The target was the cyclophilin TM1367-like domain-containing protein from Spirochaeta thermophila.

Target sequence: MKVRLVIDEEVFEAELFDTPLGRAIAALLPVEGRGAFWGSEIYFPIALRRSLERPQELVQPGDLAYWPGGPSFCIFWGPTPISGPGEIRPASEVEVFGRITSDLAGFDRVKRPVVRVERVE

Starting minibinder: QSAAERARLFRGLQEPESEEELEENFERLVELYREDPEDFHVRRLVDALKARFARGDGSAREYARRLEELQ

All structures and effects on binding described here were predicted by computer, not measured.

## Variant 1: F10L

F10, in the binder's first helix, rested against the target's P81 and I82. Changing it to leucine was predicted to boost binding, and F10L became the working design. Leucine kept both contacts, suggesting that this hydrophobic loop did not need an aromatic partner. Elsewhere, binder H41 gained a hydrogen bond to target Y43, while binder D47 lost contact with target A91.

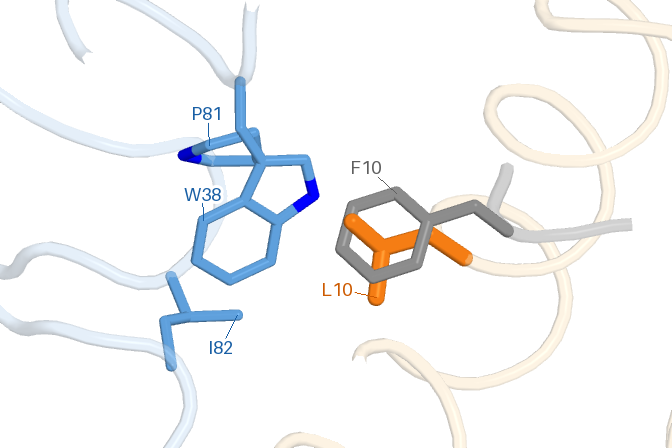
F10L near target W38, P81 and I82, with the old side chain gray, the new one orange and target residues blue. The close-ups each come from a single predicted structure, whose polar contacts are dashed; the text goes by what most predictions agree on, which may be fewer bonds.

## Variant 2: Q14H

Q14H replaced a glutamine, one turn further along, that only grazed target P81 and I82. The modelled interaction got weaker, so glutamine stayed. Histidine made fuller contact with I82, which leaves the decline unexplained.

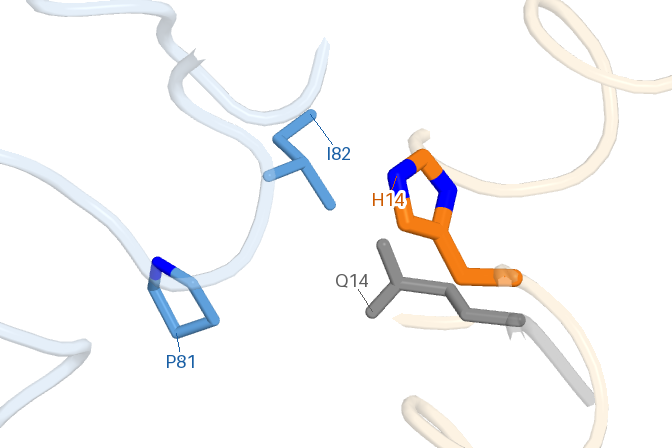
Q14H beside target P81 and I82.

## Variant 3: F40I

In the binder's third helix, F40 lay against target Y43 and P45. F40I was expected to enhance affinity and was carried forward. Isoleucine held both contacts and added target G70, perhaps because its compact, branched shape fitted this patch better than a flat ring.

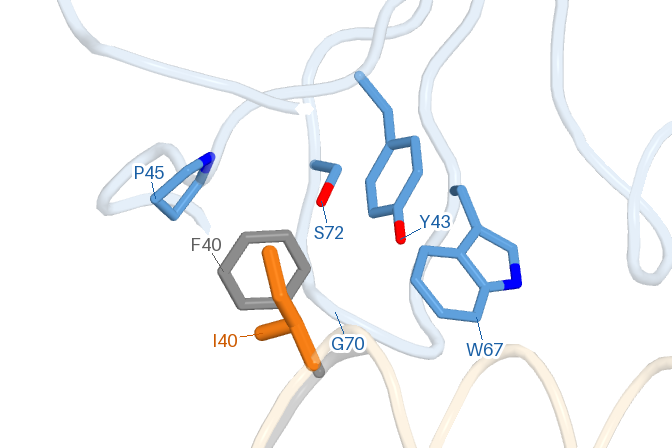
F40I with target Y43, P45 and G70.

## Variant 4: A48G

A48G removed a third-helix methyl group. The alanine had touched target W38, I82 and A91 and shared a backbone hydrogen bond with A91. The variant was expected to be a stronger binder and became the working design.

Glycine only skimmed those residues, but its binder neighbors gained contacts: L45 with target W38, D47 with A91, and R52 with I82. Losing the methyl may have let the helix settle closer.

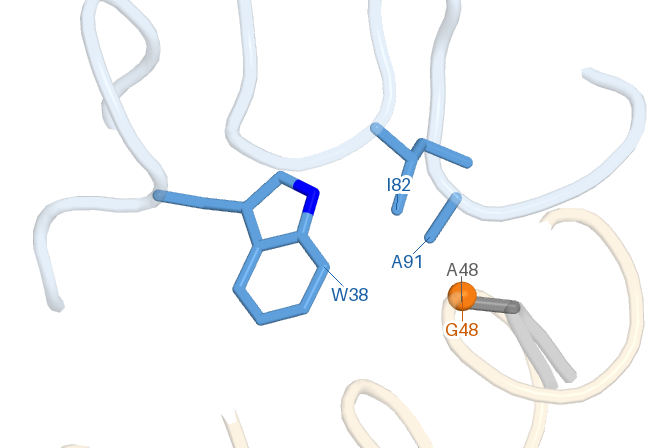
A48G facing target W38, I82 and A91.

## Variant 5: L45F

Binder L45, also in the third helix, now leaned on target W38. L45F was predicted to diminish binding sharply and was dropped. Phenylalanine still touched W38, so the contacts offer no clear explanation, though the ring may have been too bulky.

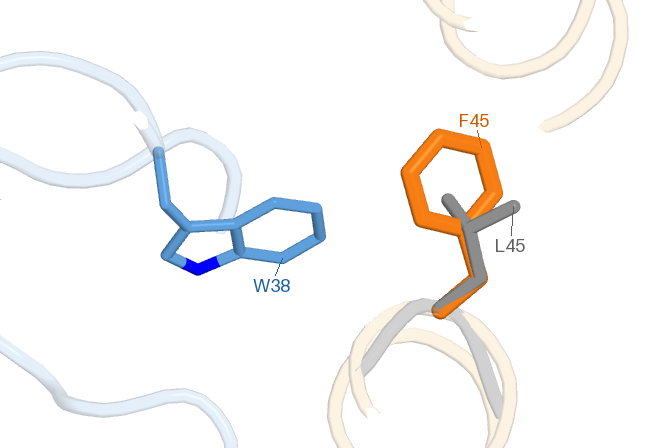
L45F next to target W38.

## Variant 6: D47E

D47E lengthened a third-helix side chain that hydrogen-bonded to target W67 and S92 and nestled against both and A91. It was expected to reduce affinity, and aspartate was retained. Glutamate touched only W67 and made neither hydrogen bond. With the charge unchanged, the likely cause was an extra carbon pushing the carboxylate out of position.

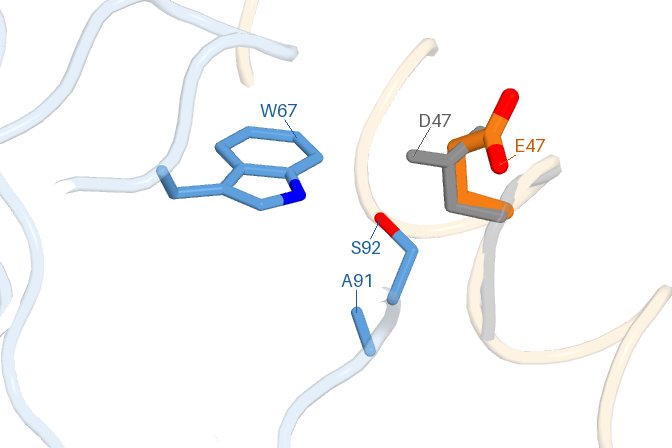
D47E among target W67, A91 and S92.

## Variant 7: R44D

R44, on the same helix, contacted target W38, Y43, W67 and A91 and formed a salt bridge with E41. With R44D, the modelled interaction got much weaker, and the working design was unchanged. The variant could not be placed reliably on the target. A short, negative side chain would probably both lose the aromatic contacts and repel E41.

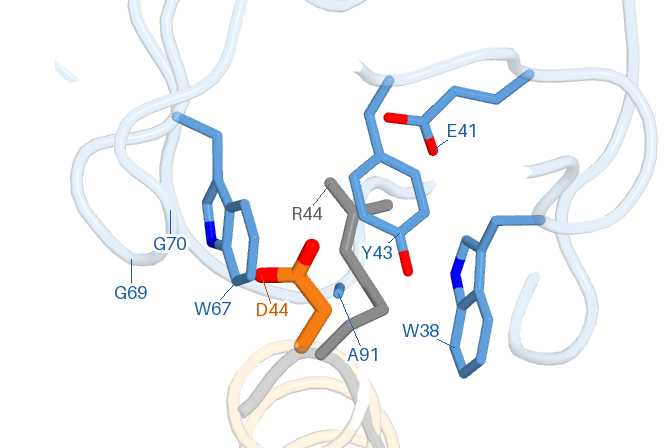
R44D laid onto the earlier design's pose, with target W38, E41, Y43 and W67.

## Variant 8: G48M

G48M put a long side chain where the binder's glycine had just brushed target W38, I82 and A91. This variant was expected to be a far weaker binder and was set aside. No dependable bound arrangement emerged. Given that glycine had also outdone alanine, there was probably little room here for a side chain.

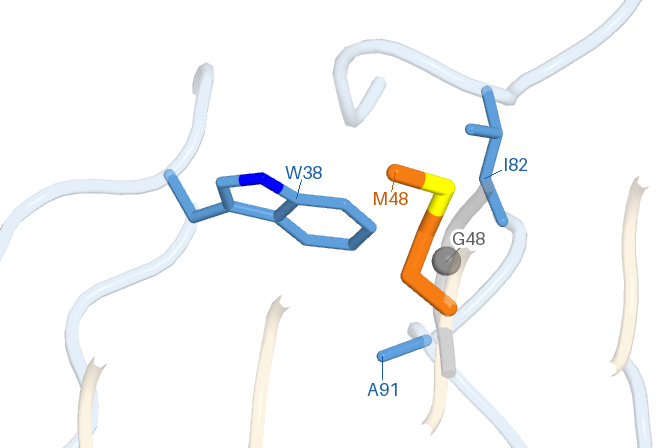
G48M with target W38, I82 and A91.

## Variant 9: L45W

L45W exchanged the leucine touching target W38 for tryptophan. It was expected to reduce affinity greatly, so leucine remained. Tryptophan reached both W38 and target P81, but binder L10 lost its contacts with those same residues. As with phenylalanine, a large ring may have disturbed how the binder sat around W38.

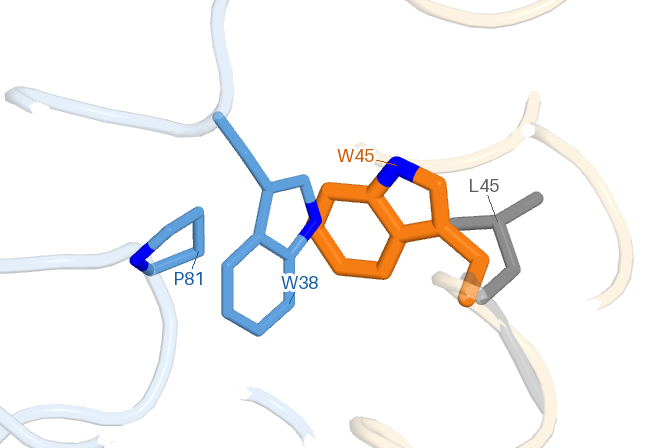
L45W near target W38 and P81.

## Variant 10: A51N

A51, further along the binder's third helix, made only glancing contact with target I82 and A91. A51N was predicted to boost binding and joined the working design.

Asparagine settled against I82 and hydrogen-bonded to the target backbone at P90 and A91. An amide is well suited to pairing with exposed loop backbone, and these bonds apparently outweighed the loss of contacts from binder L10 and L45 to target W38.

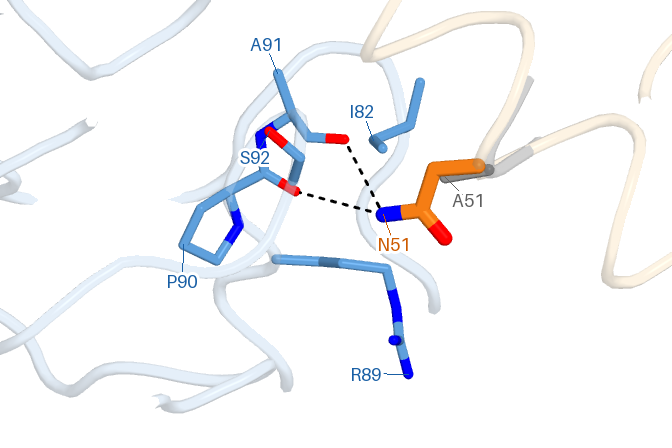
A51N alongside target I82, P90 and A91.

## Variant 11: R43K

R43K altered a third-helix arginine that hydrogen-bonded to the backbone of target G69. Predicted binding was essentially unchanged, and arginine stayed. Lysine made the same bond, suggesting that either long, positive donor could serve.

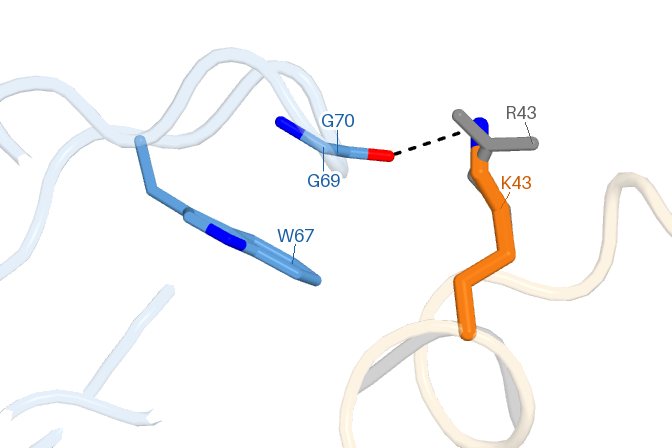
R43K near target W67, G69 and G70.

## Variant 12: R44W

R44W replaced the arginine that paired with target E41 amid W38, Y43, W67 and A91. The modelled interaction became far weaker, and the mutation was discarded.

Tryptophan touched all five residues plus target P90, but could not form the salt bridge. Binder D47 also lost its hydrogen bond and packing with target W67, which binder R43 now touched. Broader contact seemingly could not replace those polar interactions.

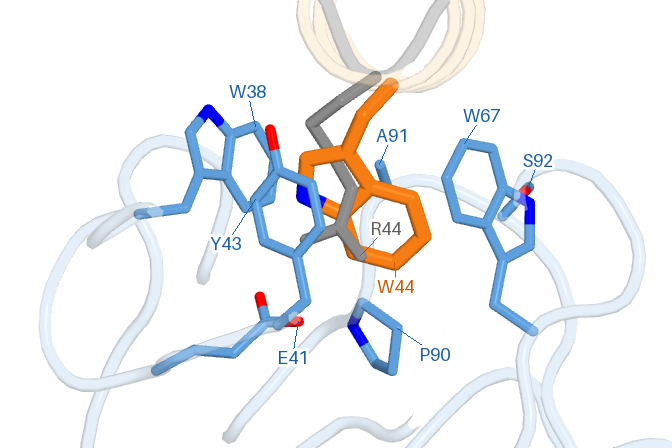
R44W among target W38, E41, Y43, W67, P90 and A91.

## Variant 13: R55P

Late in the third helix, binder R55 hydrogen-bonded to the backbone of target I82 and lay against R89, despite their like charges. R55P was predicted to diminish binding and was not kept.

Proline made no lasting target contact. Binder Q14 and N51 lost their bonds to the target backbone at P81 and P90, respectively, and N51 left I82, although binder L10 and L45 regained target W38. The lost bonds, and possibly helix distortion, likely cost more than relieving the repulsion gained.

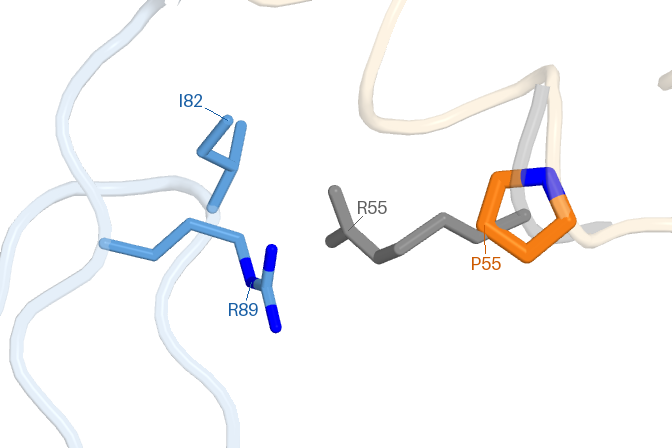
R55P beside target I82 and R89.

## Variant 14: H41N

Early in the third helix, binder H41 both touched and hydrogen-bonded to target Y43. H41N left the expected affinity about the same, so the working design kept histidine. Asparagine preserved the hydrogen bond, and binder I40 picked up target W67. The bond appeared to matter more than the ring.

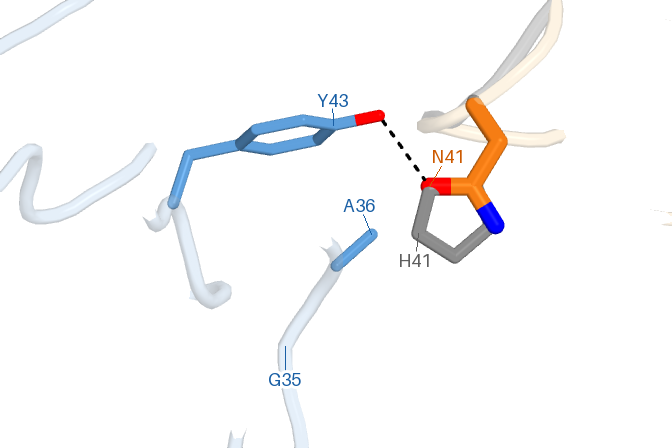
H41N with target G35, A36 and Y43.

## Variant 15: H41F

H41F swapped that same partner of target Y43 for a nonpolar ring. The variant was expected to be a much weaker binder and was dropped.

Phenylalanine hardly reached Y43 and could not hydrogen-bond to it. Bonds from binder Q14, D47 and N51 to target P81, W67 and P90, respectively, also vanished, despite added packing at W38 and P81. A polar link at position 41 may have helped align the wider interface.

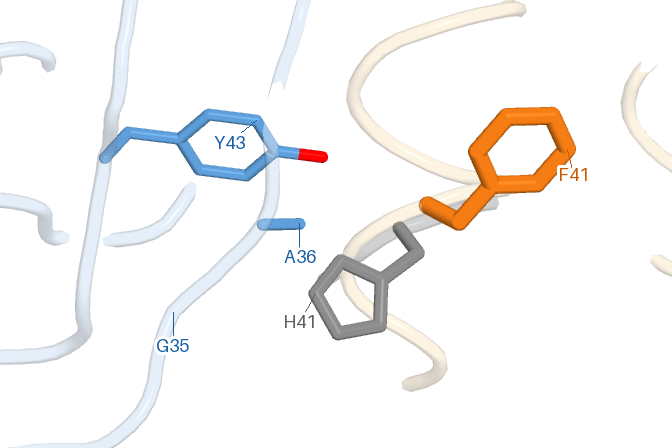
H41F near target G35, A36 and Y43.

## Variant 16: R44N

R44N substituted a short, neutral amide for the arginine spanning the target's aromatic cluster and E41. It was predicted to diminish binding severely, and arginine remained. The model found no trustworthy placement for the variant. Together with aspartate and tryptophan, this suggested a need for both reach and positive charge.

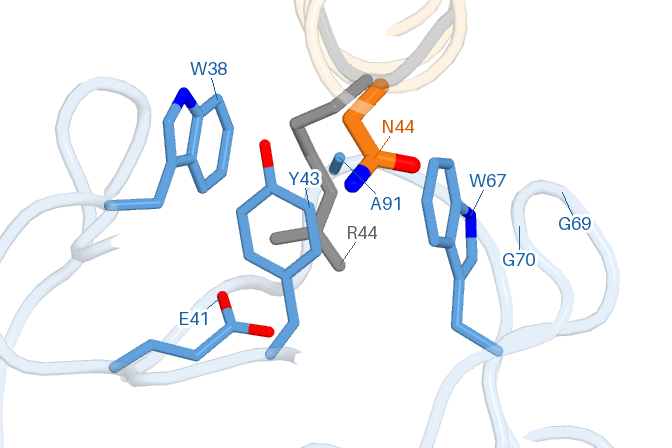
R44N laid onto the earlier design's pose, with target W38, E41, Y43 and W67.

## Variant 17: N51E

Binder N51 touched target I82 and bonded to the backbone of P90 and A91. N51E was expected to reduce affinity, so asparagine stayed. Glutamate kept I82 and formed a salt bridge with target R89, but lost the backbone bonds and approached the target's negative E57. Those costs probably exceeded the benefit of the new charge pair.

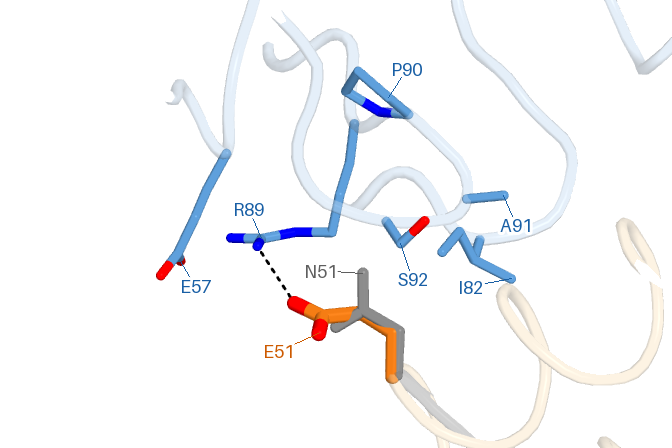
N51E with target E57, I82, R89, P90 and A91.

## What this target wants from a binder

The best design carried F10L+F40I+A48G+A51N. It was expected to be a far stronger binder than the starting sequence, and its interface was modelled with confidence.

Final sequence: QSAAERARLLRGLQEPESEEELEENFERLVELYREDPEDIHVRRLVDGLKNRFARGDGSAREYARRLEELQ

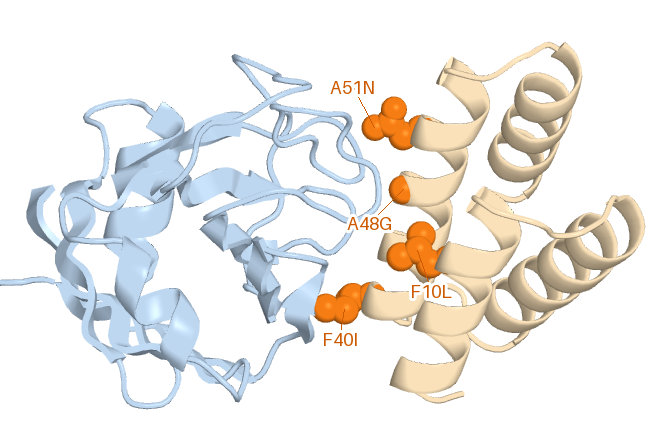
The final complex, with the target pale blue, the binder pale orange and side chains that differ from the start as orange spheres.

The predictions favored an interface carried mainly by the binder's third helix. At its center, R44 lay among target W38, Y43 and W67 while pairing with E41, and the short binder D47 hydrogen-bonded to target W67 and S92. Around them, the preferred binder residues also made hydrogen bonds: histidine or asparagine at 41, arginine or lysine at 43, asparagine at 51 and arginine at 55. Leucine at 10 and isoleucine at 40 suited the hydrophobic patches, glutamine was preferred to histidine at 14, and glycine at 48 seemed to allow a close approach.

The predictions disfavored replacing R44, lengthening D47, adding bulk at 45 or 48, and placing phenylalanine at 41, glutamate at 51 or proline at 55. Extra contacts did not pay when they came at the expense of the central salt bridge or the hydrogen bonds made by binder positions 41, 47 and 51.